User: A phenylalanine on a short helix stands out at this site on beta-galactosidase subunit beta. How does my 67-residue minibinder meet it?

Target: MIFDDLKNITFYKGIHPNLDQAIDFLYEHRKDSFELGRYDIDGDKVFLVVQENTLNKEESNRFEHHKRYADLHLLVEGHEFSRYGSRVTGEALAFDEASDIGFVHCQESYPLHLGYHNFAIFFPGEPHQPNGYAGQEEVVRKQLVKILID

Starting binder: NEMARFLIELIERAEKLKQLRTQQYRDLVARGEGDSEEGRALQRAIDRFARFIEELEDQLAEALANQ

A model of the two together, with the target as the first chain:
């Protein structure tokens, strides 16, 4: 997991070429606004989804994970907790191969406070629980970049 | 196994980047700029790379143990 200020995002170029494309796009467009929807950066390898999400006021022990894609989360309006999970417990819940999403239970988690001109990257295999209510807004606007790690 | 191979590559790349940021930080310290905004940003990035490498190593160990 990577968590840093957006101004430092170029420190993380060189991990993966598809991540480099995502970093370059976000840096180039850092002053731009986008309407809700999907924007292809490199087809299905790298794409942006602009979302409006209602935040969850109840914590759960249900963490999502991906097998193929990393997630880069950048809030453009509002604040959220995005939890990084560790120490997977019990049986994994069913995995949806078509959507590249599954769910697990975690014994430990760490909150990341997004919405302060910062970002988080969750790599394949990393449990995470985004969209947590952070005591402010009930709805946030997010740039989510999906990055194929191949 | 393919997952283990990808984790090894990511670890190697992250270690190279950590070394690069460490050298940049040392160069700033040598110029008396270690406590600058740039110096603090580099220290934070070095710490994040260290934790990221540990997390990848834990995943690699788990992938190898689940045969």
């Amino acid at each position: 997991m990577i968590f840093d200020d957006l101004k430092n995002i170029t420190f993380y170029k060189g991990i993966h070429p598809n991540l480099d494309q995502a970093i370059d796009f976000l840096y180039e467009h850092r002053k731009d606004s986008f309407e809700l929807g999907r924007y292809d950066i490199d087809g299905d390898k790298v794409f942006l989804v602009v979302q409006e999400n209602t935040l969850n006021k109840e914590e759960s022990n249900r963490f999502e994970h991906h097998k193929r894609y990393a997630d880069l989360h950048l809030l453009v309006e509002g604040h959220e907790f995005s939890r990084y999970g560790s120490r997977v417990t019990g049986e994994a819940l069913a995995f949806d191969e078509a959507s590249d999403i599954g769910f697990v239970h975690c014994q430990e988690s760490y909150p990341l406070h997004l919405g302060y001109h910062n970002f988080a990257i969750f790599f394949p295999g990393e449990p995470h629980q985004p969209n947590g209510y952070a005591g402010q807004e009930e709805v946030v606007r997010k740039q989510l970049v999906k990055i194929l790690i191949d | 196994n393919e997952m283990a191979r990808f984790l090894i590559e990511l670890i190697e790349r992250a270690e190279k980047l950590k070394q690069l940021r460490t050298q940049q930080y040392r160069d700033l310290v040598a110029r008396g700029e270690g406590d600058s905004e740039e110096g603090r940003a580099l220290q934070r990035a070095i710490d994040r790379f260290a934790r990221f490498i540990e997390e990848l190593e834990d995943q690699l160990a788990e992938a190898l143990a689940n045969q």

Reply: The structures and binding effects here all come from a model, with nothing measured in an assay. That residue is target Phe11, and both binder helices reach it, the first through Arg21 and the second through Ala41, Leu42 and Ala45. Further along the site, the target's Met1, Ile2, Tyr12, Ile15 and Phe123 offer a largely hydrophobic surface.

User: Binder Leu17, in the first helix, rests against target Lys13, Gly14 and Ile15. Does Leu17→Asp make a better binder?

Reply: No, the prediction is a far worse one, with no reliable placement on the target. Aspartate probably pays heavily for shedding water where leucine lies comfortably. The starting sequence remains the working design.

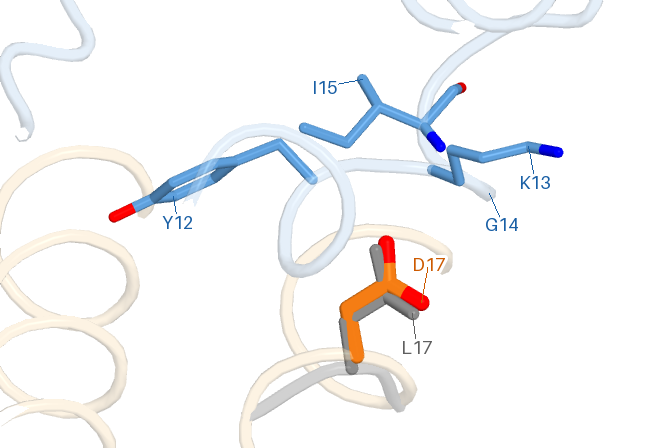
Leu17→Asp laid onto the earlier pose, with the old side chain gray, the new one orange, and target Tyr12, Lys13, Gly14 and Ile15 blue. The close-ups each come from a single predicted structure, whose polar contacts are dashed; the discussion ignores those that don't recur across predictions.

User: Where does Leu17→Ile + Arg51→Gln stand? It replaces the same leucine and a second-helix arginine with no lasting target contact.

Reply: Far ahead in predicted binding, so both changes enter the working design. Ile17 touches only target Gly14, and Gln51 stays free. Binder Phe49 gains contact with target Ile15, while binder Arg13 loses its hydrogen bond to that residue's backbone. Isoleucine's branching may let the helices settle differently, but neither change can be credited alone.

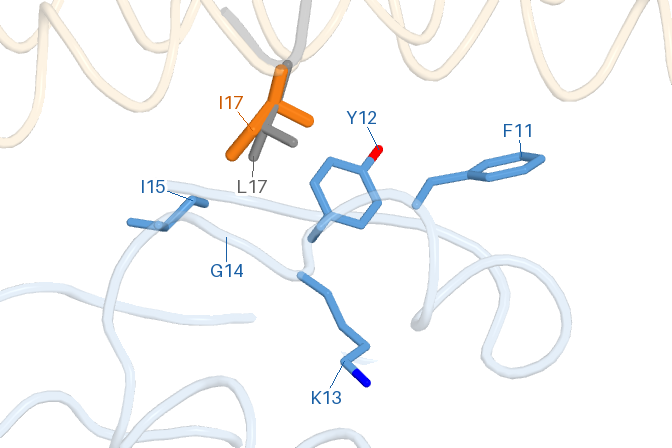
Leu17→Ile beside the target stretch from Phe11 to Ile15.

User: Leu28, in the binder's first helix, has no steady partner on the target. Verdict on Leu28→Ala?

Reply: Strongly detrimental in the prediction. No dependable binding arrangement emerges, and interface contacts don't explain why. The leucine may support the binder's own fold.

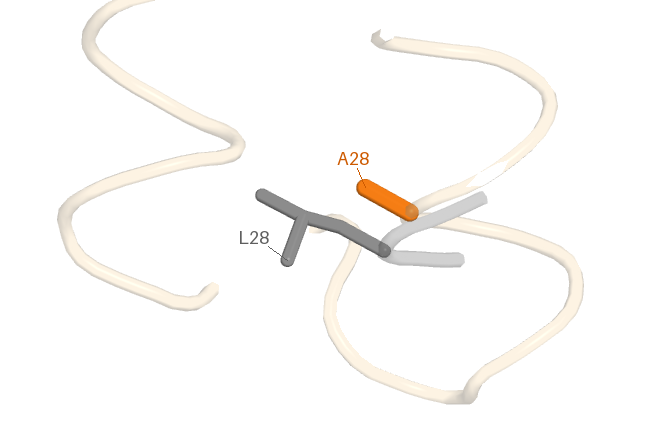
Leu28→Ala, with no target residue near enough to draw.

User: Binder Ile17 touches target Gly14, and Ala41 grazes target Asn8 and Phe11. Should Ile17→Leu + Ala41→Leu go into affinity maturation?

Reply: No, the pair is predicted to undermine binding badly. Leu17 recovers its earlier contacts, and Leu41 lies against target Asn8 with a backbone hydrogen bond. At target Ile15, binder Arg13 regains its bond and Phe49 loses its packing. The added contacts may come at the price of a poorer overall fit, though either change could be responsible.

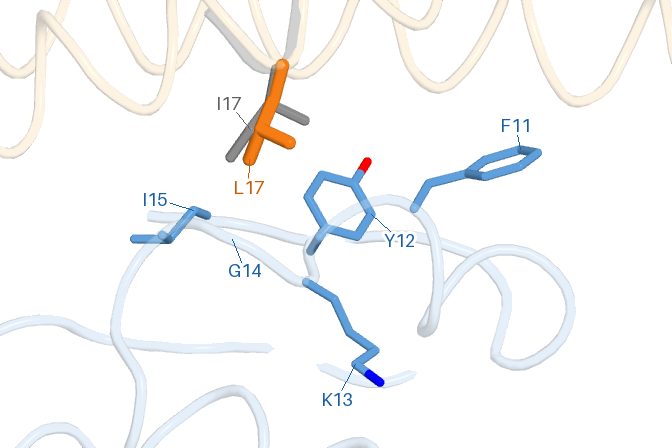
Ile17→Leu beside target residues Phe11 through Ile15.

User: Phe6, early in the binder's first helix, leans on target Ile149. Does Phe6→Met improve the binder?

Reply: Yes, predicted binding improves, and Met6 joins the working design. It keeps the contact with target Ile149 and also reaches Pro124. A flexible hydrophobic chain probably follows this surface better than a rigid ring.

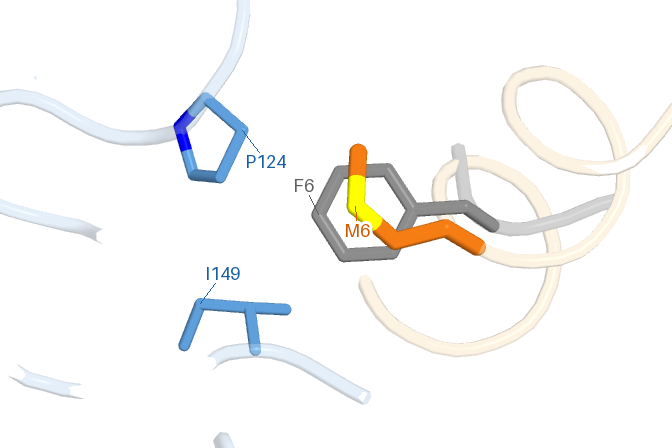
Phe6→Met with target Pro124 and Ile149.

User: In the second helix, Arg44 brushes target Asn8, while Phe52 nestles among target Met1, Ile2, Ile15 and Phe123. Where does Arg44→Gln + Phe52→Arg stand?

Reply: Far behind the working design, by prediction. The binder finds no convincing position. Putting a charge into that hydrophobic cluster is the likely cause, although this design doesn't separate it from the change at 44.

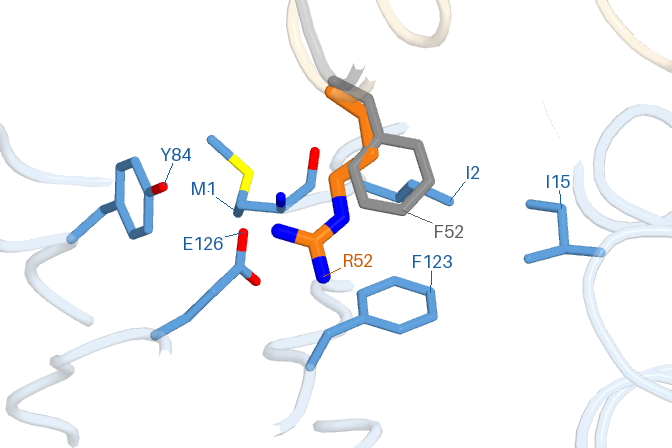
Phe52→Arg laid onto the earlier pose, near target Met1, Ile2, Ile15 and Phe123.

User: Binder Glu37 forms a salt bridge with target Lys7. Glu55, also in the second helix, hydrogen-bonds to the target's Met1 backbone and touches its Tyr84, close to its like-charged Glu126. Verdict on Glu37→Asp + Glu55→Tyr?

Reply: Very detrimental, as modelled. The shorter Asp37 loses the salt bridge, and Tyr55 turns to the target's Pro124 backbone and Glu126. Binder Arg48 leaves target Met1 and Ile2 for the backbone of Phe3. Any relief from charge repulsion seems outweighed by lost anchors at both ends of the helix.

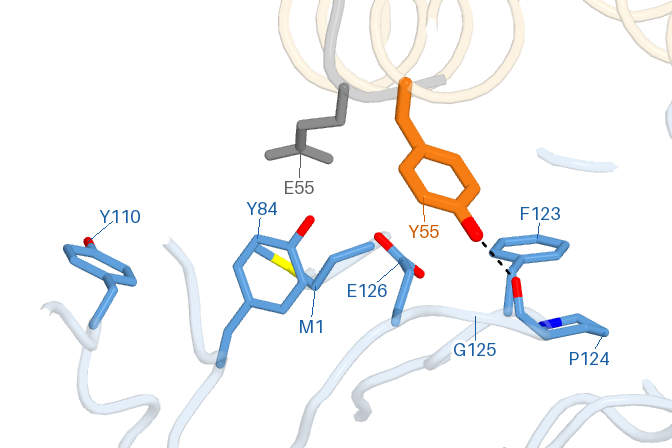
Glu55→Tyr with target Met1, Tyr84, Pro124 and Glu126.

User: Binder Ile17 meets target Gly14, and Arg21 lies on target Phe11 while hydrogen-bonding to its backbone. Should Ile17→Thr + Arg21→Thr go forward?

Reply: No, expected binding falls sharply. The binder adopts a different pose, with Thr17 against target Phe3 and Thr21 just reaching it. Two short polar side chains probably cannot hold the first helix in its former place.

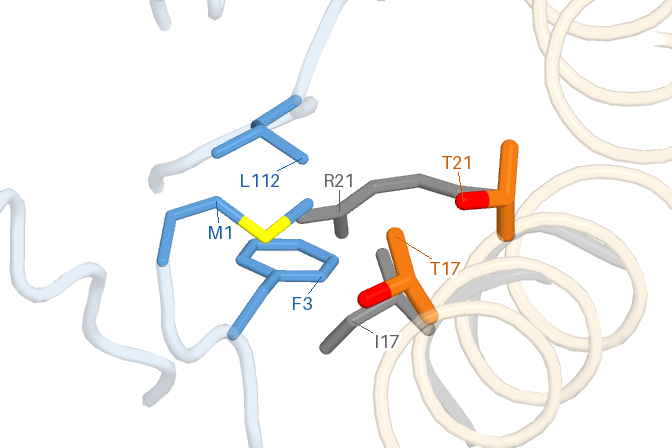
Ile17→Thr + Arg21→Thr near target Met1, Phe3 and Leu112, with the old binder laid onto the new pose.

User: Back at Phe52, among target Met1, Ile2, Ile15 and Phe123, does Phe52→Tyr make a better binder?

Reply: No, a much worse one is predicted, with no trustworthy pose. Tyrosine adds only a hydroxyl, which suggests that this hydrophobic spot lacks either the room or a hydrogen-bond partner for it.

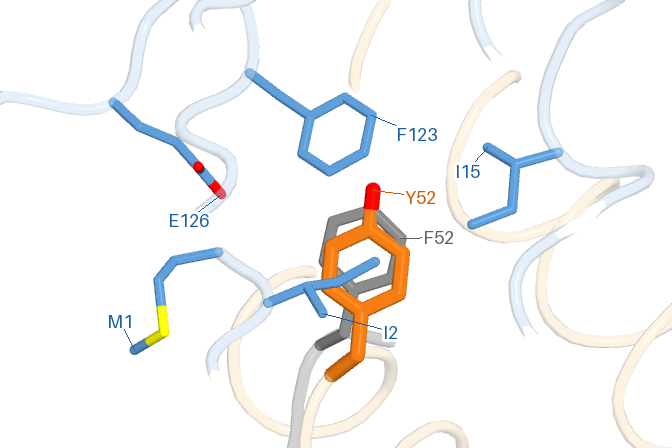
Phe52→Tyr among target Met1, Ile2, Ile15, Phe123 and Glu126.

User: In the second helix, Gly39 makes no regular target contact. Arg48 lies along target Met1, Ile2 and Tyr12 and hydrogen-bonds to the Met1 backbone. How does Gly39→Ala + Arg48→Phe compare with the working design?

Reply: It falls far behind in computed binding. Ala39 stays off the target, while Phe48 adds target Ile15 and Phe123 but cannot make the hydrogen bond. The pose shifts, taking binder Met6 off target Pro124 and Ile149, and binder Leu10 off Ile149. The ring may gain local packing at the first helix's expense.

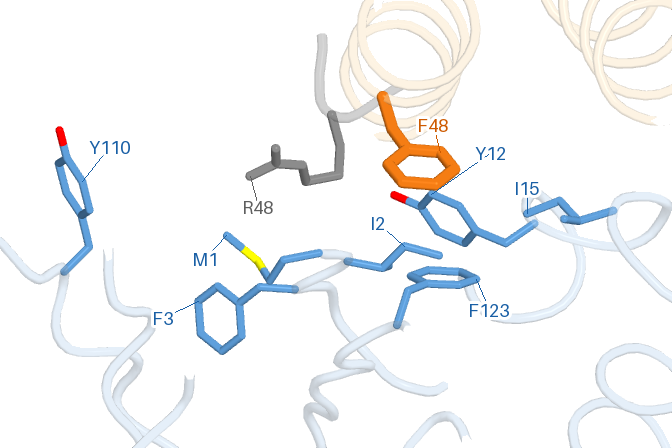
Arg48→Phe with target Met1, Ile2, Tyr12, Ile15 and Phe123.

User: Leu20, in the first helix, has no persistent contact with the target. Verdict on Leu20→Glu?

Reply: Neutral in the prediction, so the working design keeps leucine. Glu20 also finds no partner and probably faces water, where a charge is tolerated. Binder Arg48 loses its contact with target Tyr12 at no evident cost.

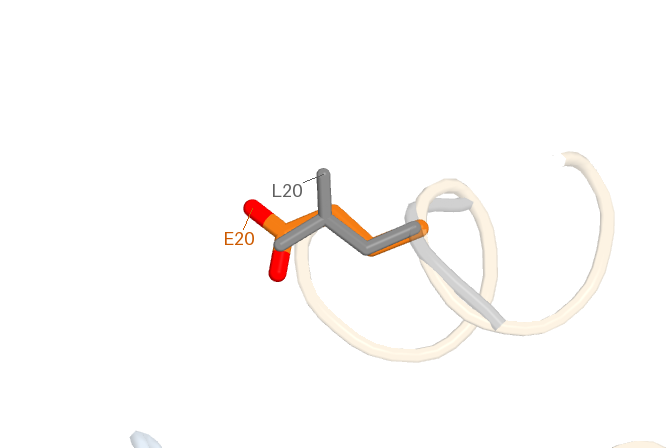
Leu20→Glu, with no target residue within drawing range.

User: Binder Met6 touches target Pro124 and Ile149, and Arg48 holds target Met1, Ile2 and Tyr12. Is Met6→Phe + Arg48→Phe worth carrying forward?

Reply: No, it is predicted to weaken binding greatly. In a shifted pose, Phe6 meets target Met1, Tyr84 and Tyr110, and Phe48 moves to target Asn8, Phe11 and Tyr12. Binder Leu10, Arg13 and Phe52 each lose contact with a former partner. The design undoes an earlier gain and removes arginine's hydrogen bond, so both changes may contribute.

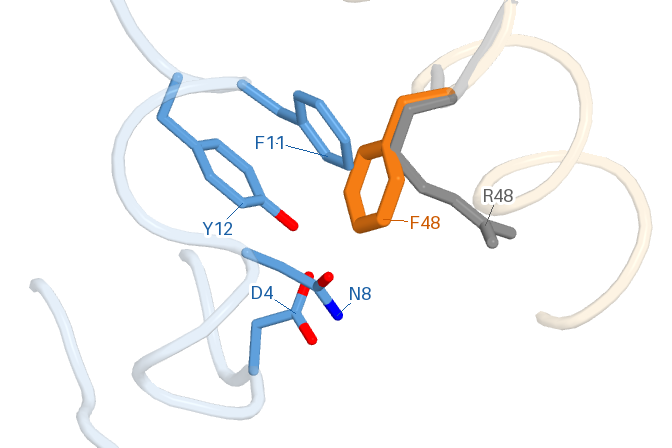
Arg48→Phe near target Asp4, Asn8, Phe11 and Tyr12, with the old binder laid onto the new pose.

User: Does Arg48→Trp alone improve on that arginine's hold on target Met1, Ile2 and Tyr12?

Reply: No, modelled binding is far worse. Trp48 keeps a hydrogen bond to the target's Met1 backbone and contacts its Ile2, Tyr12, Ile15 and Phe123. Yet the pose shifts again, and binder Met6 and Leu10 come away from target Ile149. Every design with a ring at 48 moves, so arginine's slender, flexible shape probably matters beyond its hydrogen bond.

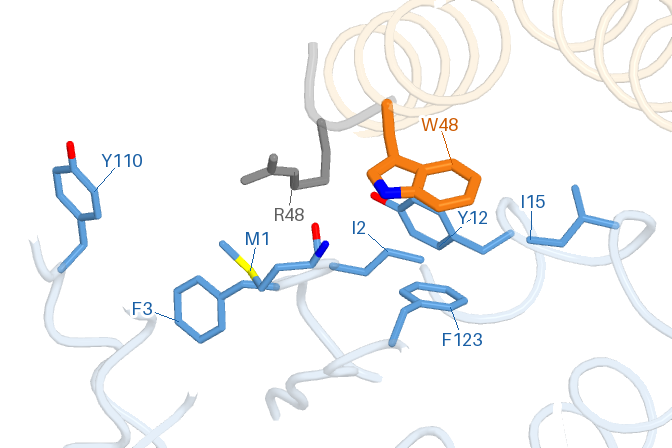
Arg48→Trp with target Met1, Ile2, Tyr12, Ile15 and Phe123.

User: Binder Arg13, in the first helix, rests on target Ile15. Where does Arg13→Lys stand?

Reply: About level in predicted binding, and the working design keeps arginine. The lysine touches target Ile15 too, presumably because it also offers a long carbon chain ending in a positive charge.

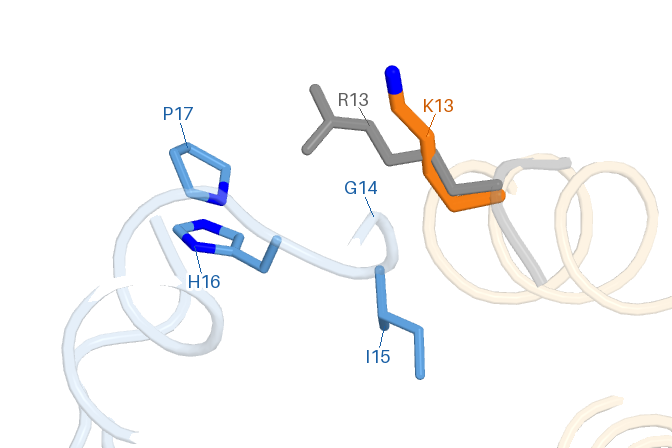
Arg13→Lys beside target Gly14, Ile15, His16 and Pro17.

User: Binder Glu37 pairs with target Lys7, and Ala45 sits against target Phe11. Verdict on Glu37→Asp + Ala45→Trp?

Reply: Heavily detrimental, according to the prediction. The salt bridge disappears again. Trp45 contacts target Phe11 and Tyr12, but binder Ala41 and Leu42 lose Phe11, and Arg21 loses its bond to that backbone. Despite some new first-helix contacts, the bulky ring seems to pry open the cradle around Phe11, though its effect isn't isolated.

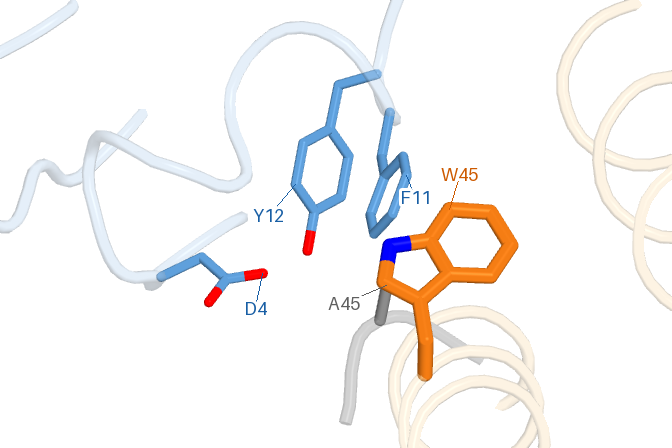
Ala45→Trp with target Asp4, Phe11 and Tyr12.

User: Binder Arg13 lies on target Ile15, while Arg44 only skims target Asn8. Should Arg13→Leu + Arg44→His go into affinity maturation?

Reply: No, a large loss of binding is predicted. Leu13 still touches target Ile15, as binder Ile17 now does, and His44 hydrogen-bonds to target Asp4. Binder Arg48 loses its packing against target Met1. These contacts don't account for so large a drop, though removing two positive charges might contribute.

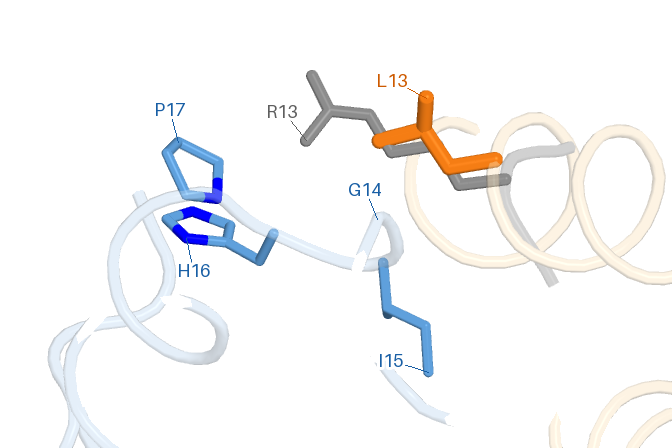
Arg13→Leu beside target Gly14, Ile15, His16 and Pro17.

User: Binder Arg21 engages target Phe11 through packing and a hydrogen bond to its backbone. Does Arg21→Trp make a better binder?

Reply: No, a far worse one in the prediction, with no well-defined pose. Tryptophan is probably too broad and rigid to reproduce arginine's reach to that backbone.

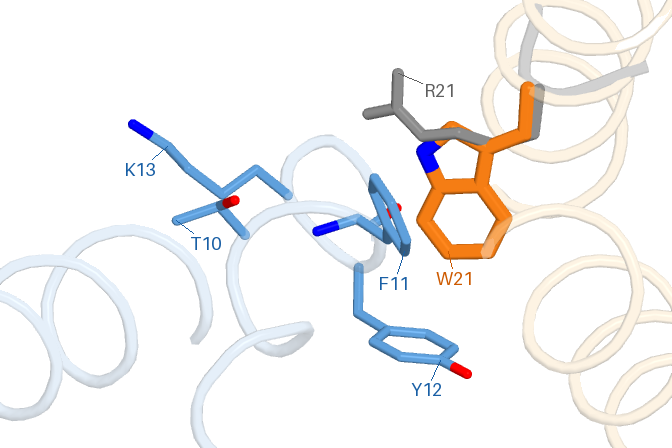
Arg21→Trp laid onto the earlier pose, near target Thr10, Phe11, Tyr12 and Lys13.

User: Met3, at the start of the binder, lightly brushes target Lys67. Where does Met3→Glu stand?

Reply: Roughly level with the working design in computed binding, so methionine stays. Glu3 forms no steady contact despite the opposite charge nearby, perhaps because both side chains remain surrounded by water.

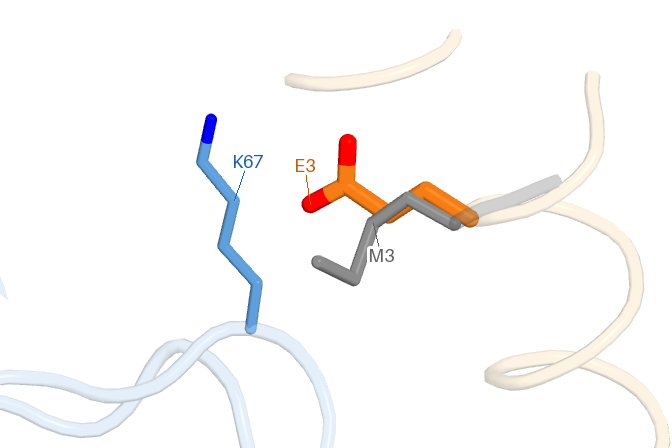
Met3→Glu near target Lys67.

User: Which design is best overall, and what does this target want from a binder?

Reply: The best carries Phe6→Met + Leu17→Ile + Arg51→Gln. It is predicted to bind far better than the start, with a confidently modelled interface.

Final binder: NEMARMLIELIERAEKIKQLRTQQYRDLVARGEGDSEEGRALQRAIDRFAQFIEELEDQLAEALANQ

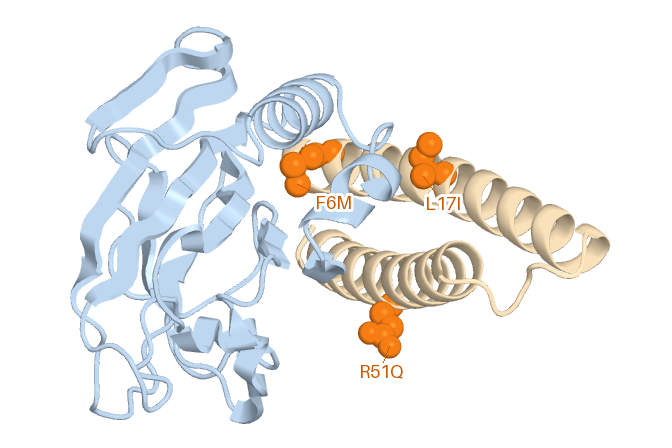
The whole final complex, with the target pale blue, the binder pale orange and the side chains that differ from the start as orange spheres.

The predictions favor a close cradle for target Phe11, built from binder Arg21, Leu42, Phe49 and small residues at 41 and 45. They favor phenylalanine at 52 for the target's Met1, Ile2, Ile15 and Phe123 cluster, and flexible methionine at 6 for its Pro124 and Ile149. Binder Arg48 and Glu55 bond to the target's Met1 backbone, Glu37 reaches its Lys7, and Ile17 covers its Gly14. The support for Ile17, Glu37, Ala41, Ala45 and Glu55 comes only from paired changes.

The predictions tolerate glutamate at binder positions 3 and 20 and lysine at 13. They argue against aspartate at 17, tryptophan at 21, aromatic rings at 48, polar groups at 52 and trimming Leu28, even though it lies outside the interface. Extra contacts at one position are a poor guide here, since the favored design keeps both helices seated together.